# Mutational analysis of a minibinder directed at a bacterial thioredoxin

The target was a thioredoxin from a Candidatus Saccharibacteria bacterium, possibly a single domain of the full protein. Its binding site spanned a partly hydrophobic helix, neighbouring strands bearing charged side chains, and adjoining loops.

Target sequence: MKLVILYRPLSEHGSKTEEFMREYRRIYPESKIEVIEIDTREGMAMASLYDVVQYPAILALRTDGSVADIWQGDNFPLMQEVLATTRT

Starting sequence of the 90-residue helical minibinder: NNMTPEQKKQFKSMRKRLKPAIKAWVKFSDKHPENEEADKKFSDIVRELLSFLYDMHDAGGNEEAFSKAKEKMEKLFKEFDEVMEEAEKQ

In silico complex, binder last:
């Protein structure tokens, strides 16, 4: 399971996203979060590839490359929800 | 967008190859979580693939720009496979 975060750092919700990442890394210091800025070529292509239509977005990717879960927009998940998904 | 029907077919074909590469990368990360060096190489290659996939779409009817981006993606897919093969030898 791999966590990918698509967001805009200097946006209305950028600081909440960065706070979430800091907390996640504190719990899992060796975790590899893929962070992609949405206003880049790779960010726009990634959003299109996985049908992301709102930001910020957190994608949990399975070993088949499909989305196990997606959280997007203003409704950030509880840390426990994301941790439960990424442990599997 | 300005892609011809043939260009749309080629774009969709290249996009379809990207998810298997991401799948292989996620599987490698789960199987070899301590191999940070290889994971970084896969991450860099996948980010470049995504960038050139965007460039294929953005080129639209510009056949030269479209073909150039497609060629770069073909080389990157080959590089991905080579890095994966070497990393699995251990």
């Amino acid at each position: 399971m791999k966590l990918v975060i698509l967001y805009r750092p200097l946006s209305e919700h950028g600081s909440k996203t960065e706070e979430f990442m800091r907390e996640y890394r504190r719990i899992y210091p060796e975790s590899k979060i893929e962070v992609i800025e949405i206003d880049t070529r790779e960010g726009m292509a990634m959003a299109s590839l996985y049908d992301v239509v709102q930001y910020p977005a957190i994608l949990a990717l399975r070993t088949d490359g499909s989305v196990a879960d997606i959280w997007q927009g203003d409704n950030f998940p509880l840390m426990q929800e994301v941790l439960a998904t990424t442990r599997t | 967008n300005n892609m011809t029907p043939e260009q749309k077919k080629q774009f969709k074909s290249m996009r379809k190859r990207l998810k298997p590469a991401i799948k292989a990368w996620v599987k490698f990360s789960d199987k070899h979580p301590e191999n940070e060096e290889a994971d970084k190489k896969f991450s860099d290659i996948v980010r470049e693939l995504l960038s050139f996939l965007y460039d294929m779409h953005d080129a639209g009817g510009n056949e030269e720009a479209f073909s150039k981006a497609k060629e770069k993606m073909e080389k990157l897919f080959k590089e991905f496979d080579e890095v994966m093969e070497e990393a699995e030898k251990q």

Every structure and binding outcome described here came from computation rather than experiment.

In the starting model, the binder's first helix ran from target Leu49 and Tyr50 towards Lys2 and Thr63, while its second passed target Glu34 and reached Arg41. Each variant was built from, and compared with, the best design so far, termed the incumbent. All mutations were in the binder.

## K27Y and E36S

Adding K27Y and E36S left predicted binding about the same, and the starting design remained the incumbent. Binder position 27 only grazed target Thr63 as either lysine or tyrosine. Shortening binder Glu36 to serine removed its contact with target Lys32, which therefore appeared dispensable.

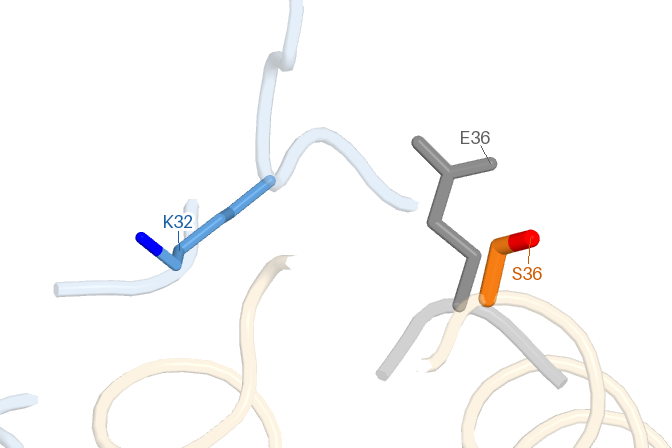
E36S beside target Lys32, with the old side chain in gray, the new one in orange and the target in blue. These views use one predicted model apiece and draw its polar contacts as dashes; some don't hold up in repeat predictions, and the text doesn't count them.

## V26F, E36W and L50M

Together, V26F, E36W and L50M made modelled binding far worse and were discarded. Binder Val26 had rested against target Lys2, Leu61 and Thr63, binder Glu36 against target Lys32, and binder Leu50 against target Glu42, Ala45 and Met46. The variant could not be placed reliably, so crowding by the new rings remained conjecture.

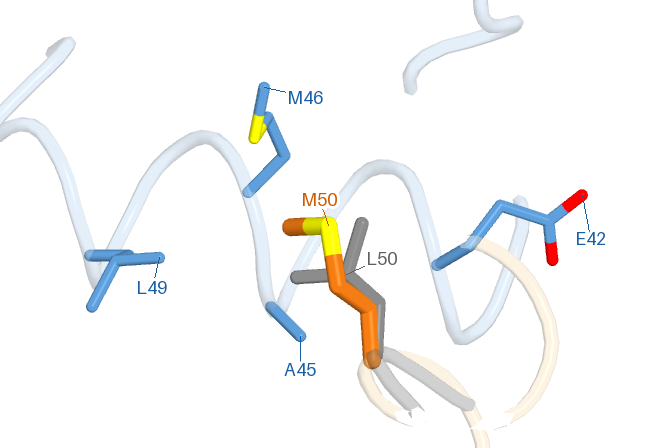
L50M laid onto the earlier design's pose, with target Glu42, Ala45, Met46 and Leu49.

## S51A and Y54F

The S51A and Y54F variant was predicted to bind better and became the incumbent. Each mutation removed a hydroxyl from the second helix. Binder Ala51 lost the serine's hydrogen bond to target Glu42 but still met Arg41, and binder Phe54 covered target Arg41 and Met44 as tyrosine had. Less polar surfaces may have suited the methionine and the arginine's aliphatic stem, although neither mutation was tested alone.

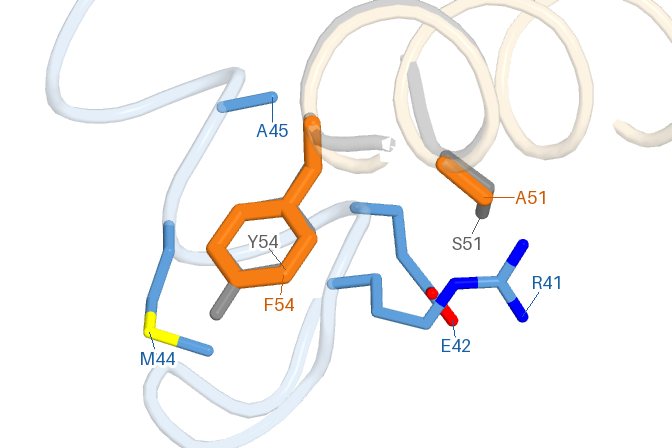
Y54F and S51A with target Arg41, Glu42, Met44 and Ala45.

## K27I and F52A

K27I and F52A rendered the binder neither more nor less potent in the prediction and were not retained. Binder Ile27 settled against target Thr63, which lysine had only brushed, while binder Ala52 gave up a marginal contact with target Arg41. Elsewhere, binder Pro33 lost its backbone hydrogen bond to target Lys32, and binder Lys72 approached the like-charged target Arg41. Small effects may have cancelled.

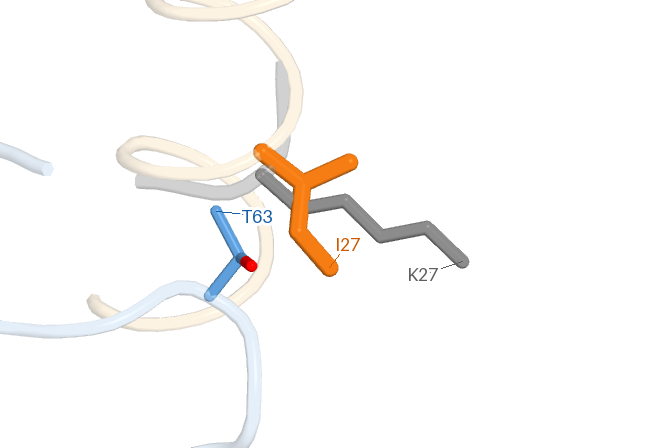
K27I beside target Thr63.

## I22V and D39W

With I22V and D39W, the modelled interaction was severely undermined, and the incumbent stood. Binder Ile22 had lain against target Met46 and Tyr50, whereas the shorter valine scarcely reached the surface. Binder Trp39 still met target Lys32 but forfeited the aspartate's salt bridge to Lys2, and binder Lys19 left target Tyr50. Lost packing, lost charge pairing or both could have been responsible.

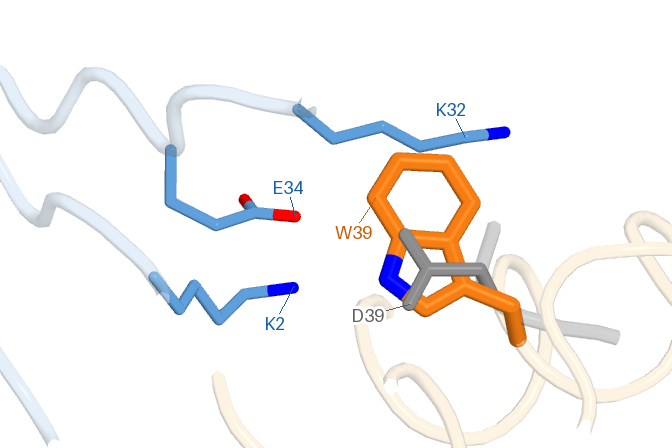
D39W with target Lys2, Lys32 and Glu34.

## F54Y, H57G and S67N

Adding F54Y, H57G and S67N weakened predicted binding, so none was kept. Binder position 54 contacted target Arg41 and Met44 with either ring, and binder positions 57 and 67 made no lasting contact before or after. The contacts thus offered no explanation, though the restored hydroxyl or a helix-loosening glycine might have been costly.

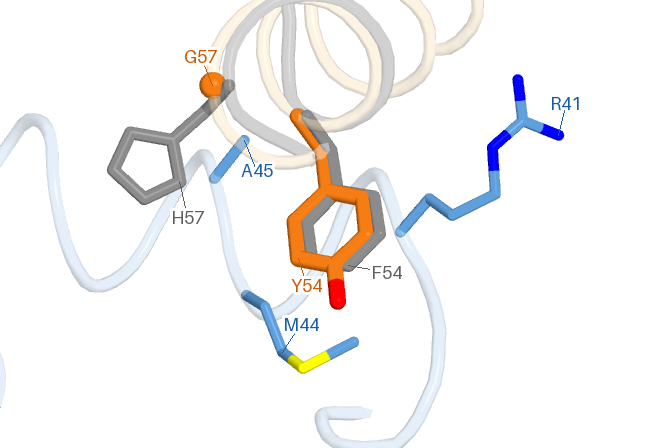
F54Y and H57G with target Arg41, Met44 and Ala45.

## I22W, K27Y and A51K

The combination of I22W, K27Y and A51K made computed binding far worse and was rejected. No dependable bound arrangement emerged. Tryptophan may have been too large for the place of binder Ile22 against target Met46 and Tyr50, and binder Lys51 would have brought positive charge towards target Arg41. K27Y, beside target Thr63, had been tolerated earlier.

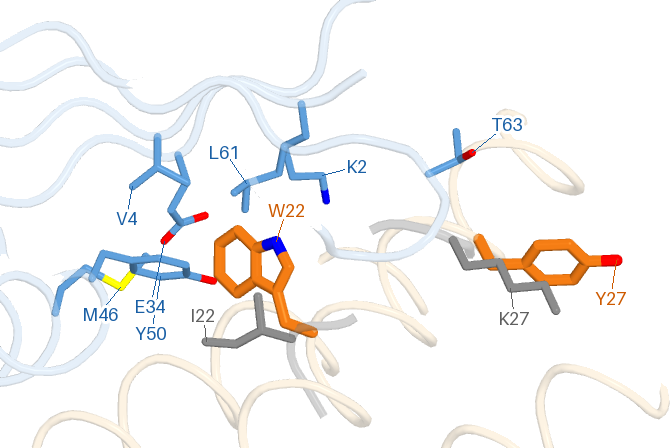
I22W and K27Y with target residues including Met46, Tyr50, Leu61 and Thr63.

## K23A, R47S and F52H

The K23A, R47S and F52H variant was expected to bind about as well, leaving the incumbent in place. Binder Ala23 lost the lysine's hydrogen bond to the target Asp64 backbone. Binder Ser47 lost both a salt bridge to target Glu34 and a hydrogen bond to the Val35 backbone, while binder position 52 stayed peripheral. These polar bonds perhaps yielded little more than the cost of displacing water.

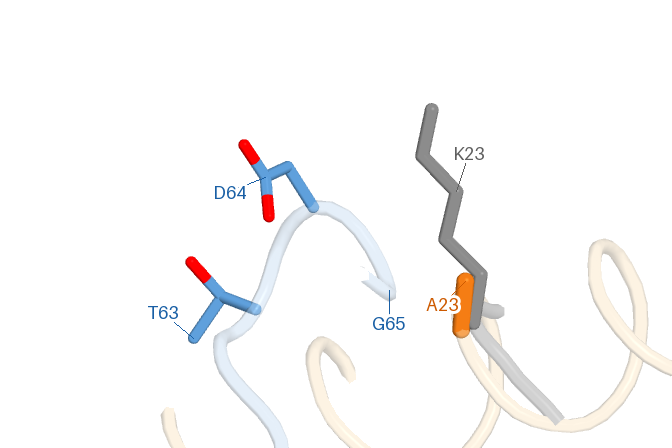
K23A with target Thr63, Asp64 and Gly65.

## W25K and D39Q

W25K and D39Q rendered the binder far less potent in the model and were dropped. Binder Trp25 had covered target Lys2 and Glu34, while binder Asp39 paired with that same lysine. The variant had no credible pose, but removing an acid and adding a base near target Lys2 plausibly turned attraction into repulsion, besides sacrificing the indole's broad surface.

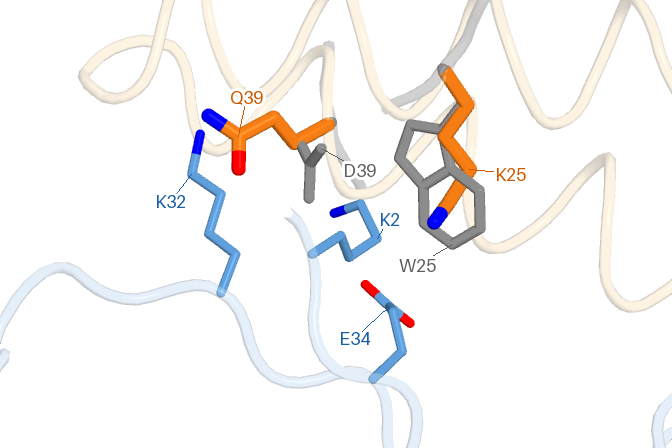
D39Q and W25K laid onto the earlier design's pose, with target Lys2, Lys32 and Glu34.

## V26F and F54Y

Owing to V26F and F54Y, the predicted interaction was greatly weakened, and the incumbent was unchanged. Binder Phe26 kept target Lys2 and Leu61 but exchanged Thr63 for Val4, and binder Trp25 lost contact with target Lys2. Binder position 54 kept its partners. Since an earlier variant containing F54Y had suffered less, and both containing V26F fared very poorly, bulk at position 26 seemed the larger problem.

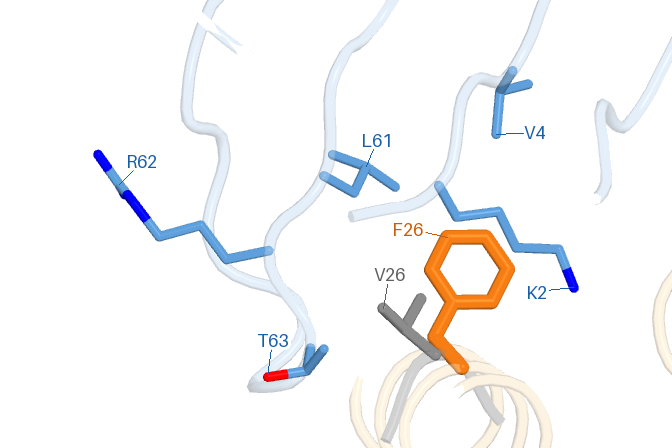
V26F with target Lys2, Val4, Leu61, Arg62 and Thr63.

## Q7L and S29N

Adding Q7L and S29N tightened predicted binding, and both were carried forward. Binder Asn29 preserved the serine's hydrogen bond to target Lys2 and also reached Lys32, while binder Lys27 gained contact with target Asp64. Binder position 7 never steadily engaged the target. The longer polar side chain at position 29 was the likelier cause, although its effect was not isolated.

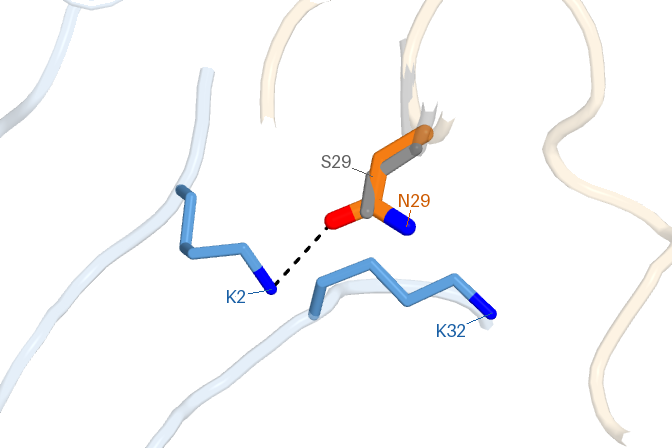
S29N with target Lys2 and Lys32.

## K23G, H57A and A65L

Jointly, K23G, H57A and A65L made modelled binding better, giving a new incumbent. Binder Lys23 had leaned on target Gly65, whereas glycine only skimmed the loop from Arg62 to Gly65. Binder Val26 traded target Leu61 for Met1 and Arg62, and binder Lys27 moved from target Asp64 to Thr63, which binder Asp30 released. Removing the lysine may have let the helix reseat, but indirect effects from binder positions 57 and 65, both without stable contacts, could not be excluded.

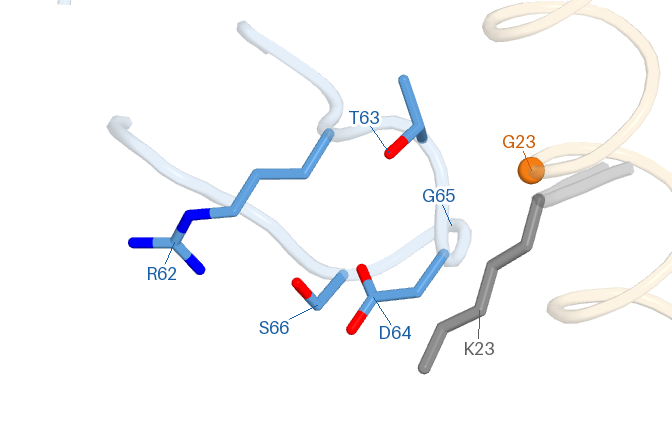
K23G with target residues Arg62 to Ser66.

## E36D, L50V and F54H

The E36D, L50V and F54H variant was predicted to bind worse and was set aside. Binder Asp36 gained a salt bridge to target Lys32, but binder Val50 exchanged target Glu42 for Leu49, and binder His54 met target Ala45 instead of Arg41 and Met44. Binder Lys19 also shifted from target Leu49 and Tyr50 to Gly65 and Ser66. Disturbed packing along the target helix apparently outweighed the new charge pair.

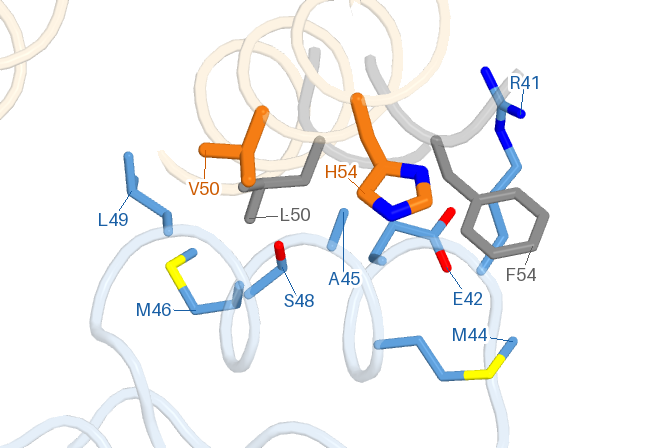
L50V and F54H with target residues including Arg41, Glu42, Met44, Ala45 and Leu49.

## N35Q, L50F and D55A

N35Q, L50F and D55A rendered predicted binding far weaker and were discarded. Binder Ala55 lost the salt bridge to target Arg41. Binder Phe50 added target Leu49 to the leucine's contacts, yet binder Ile22 parted from target Met46, possibly through crowding. Binder loop position 35 only grazed target Lys32 in either form, making the other mutations the stronger suspects.

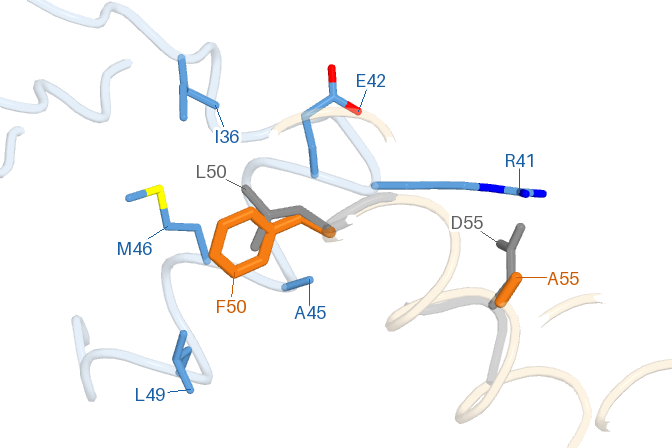
L50F and D55A with target Ile36, Arg41, Glu42, Ala45, Met46 and Leu49.

## I22F, K27L and N29Y

Under I22F, K27L and N29Y, computed binding was essentially undisturbed, and the incumbent remained. Binder Phe22 kept target Met46 and Tyr50 and added Leu61, suggesting room for a plain phenyl ring. Binder Leu27 stayed on target Thr63, while binder Tyr29 hydrogen-bonded to the target Lys32 backbone instead of Lys2, perhaps an even exchange.

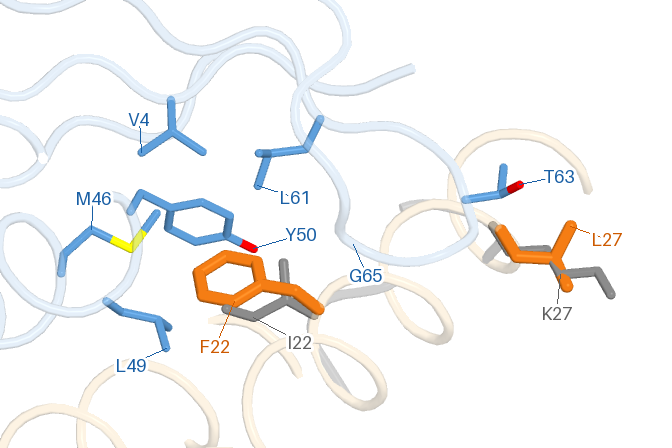
I22F and K27L with target residues including Met46, Tyr50, Leu61 and Thr63.

## K27Y and N29K

Adding K27Y and N29K made expected binding weaker, and neither was adopted. Binder Tyr27 maintained contact with target Thr63, but binder Lys29 scarcely engaged target Lys2 and Lys32. Binder Ile22 and Asp39 also lost their packing against target Met46 and Lys32, respectively. Because tyrosine at position 29 had been tolerated without the bond to target Lys2, repulsion among lysines was a reasonable explanation.

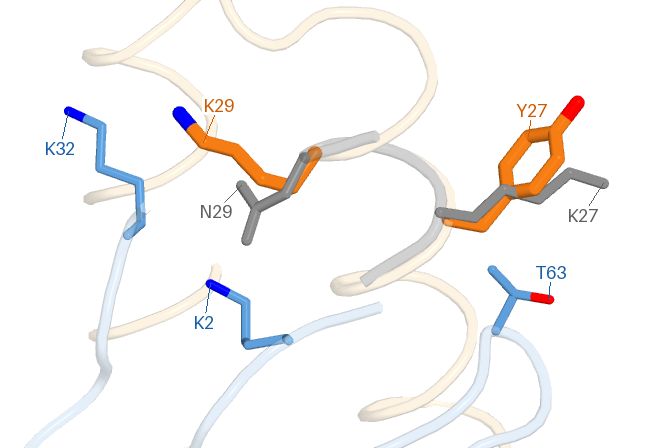
N29K and K27Y with target Lys2, Lys32 and Thr63.

## R15E and A24K

R15E with A24K made no appreciable difference to predicted binding, so the incumbent stood. Binder Glu15 lost the arginine's hydrogen bond to the target Ser48 backbone but still lay against Leu49, suggesting that charge mattered little there. Binder position 24 remained at the fringe of target Thr63.

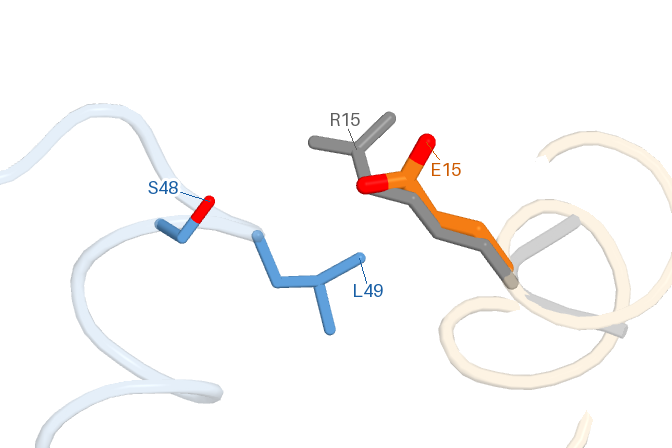
R15E with target Ser48 and Leu49.

## R15A and F54I

The R15A and F54I variant bound worse in the model and was rejected. Binder Ala15 lost the bond to target Ser48 and, unlike glutamate, most contact with Leu49. Binder Ile54 kept target Arg41 and Met44 and added Ala45, but binder Ile22 left target Met46. Either the truncation or the replacement of a flat ring by a branched chain could have loosened the fit.

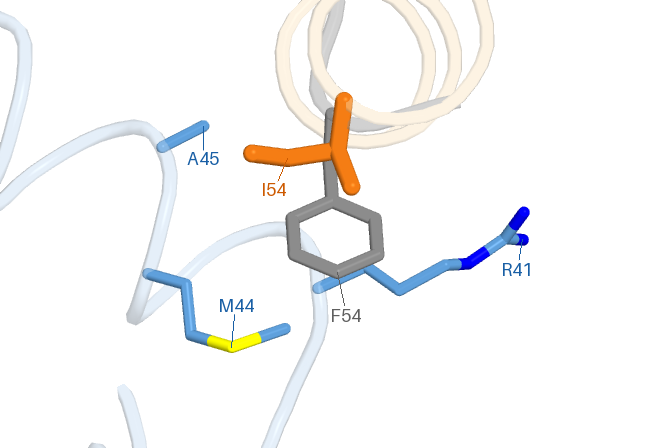
F54I with target Arg41, Met44 and Ala45.

## I22Y, A51S and F52Y

I22Y, A51S and F52Y lowered the binder's predicted potency and were not kept. Binder Tyr22 retained target Met46 but exchanged Tyr50 for Leu61, while binder positions 51 and 52 met target Arg41 much as before. Further away, binder Asp39 and Ser43 lost their bonds to target Lys2 and Glu34, respectively. As phenylalanine had been tolerated at position 22, the extra hydroxyl may have displaced the binder, though its restored Ser51 could also have contributed.

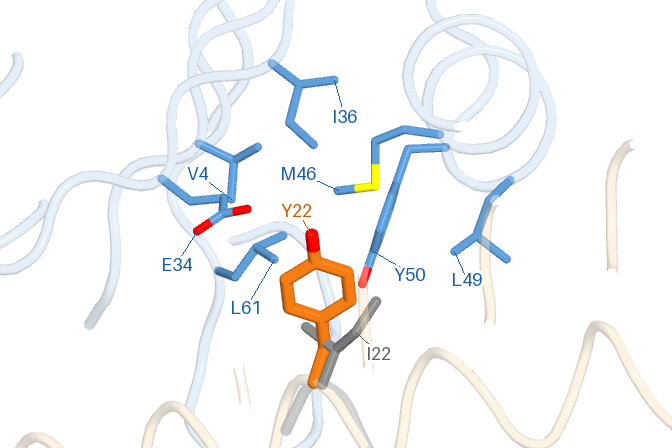
I22Y with target residues including Glu34, Met46, Tyr50 and Leu61.

## The resulting design and the target's preferences

The best design carried Q7L, K23G, S29N, S51A, Y54F, H57A and A65L. It was predicted to bind far better than the starting design, with a confidently modelled interface.

Final sequence: NNMTPELKKQFKSMRKRLKPAIGAWVKFNDKHPENEEADKKFSDIVRELLAFLFDMADAGGNEELFSKAKEKMEKLFKEFDEVMEEAEKQ

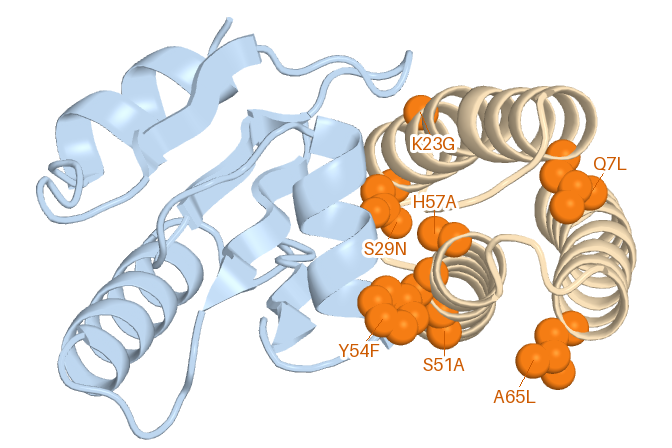
The final complex, with the target in pale blue, the binder in pale orange and side chains that differ from the start as orange spheres.

Along the target helix, the predictions favoured nonpolar side chains of matched size: binder Leu18 on target Leu49, binder Ile22 (or phenylalanine) on target Met46 and Tyr50, and binder Leu50 on target Glu42, Ala45 and Met46. Binder Ala51, Phe54 and the acidic Asp55 surrounded target Arg41. Around target Lys2, the preferred binder residues were a broad Trp25, a compact Val26, a neutral hydrogen-bonding Asn29 and an acidic Asp39. Binder Gly23 suited the adjacent target loop, while binder positions 27, 36, 47 and 52 tolerated some substitution.

The predictions disfavoured variants that placed lysine near target Lys2, Lys32 or Arg41 through binder positions 25, 29 or 51, or that removed the binder's acids at 39 or 55. The same held for enlarging binder Val26, replacing Leu50 or Phe54, and putting valine, tyrosine or tryptophan at position 22. Because mutations always came in groups, these single-position preferences remained inferences.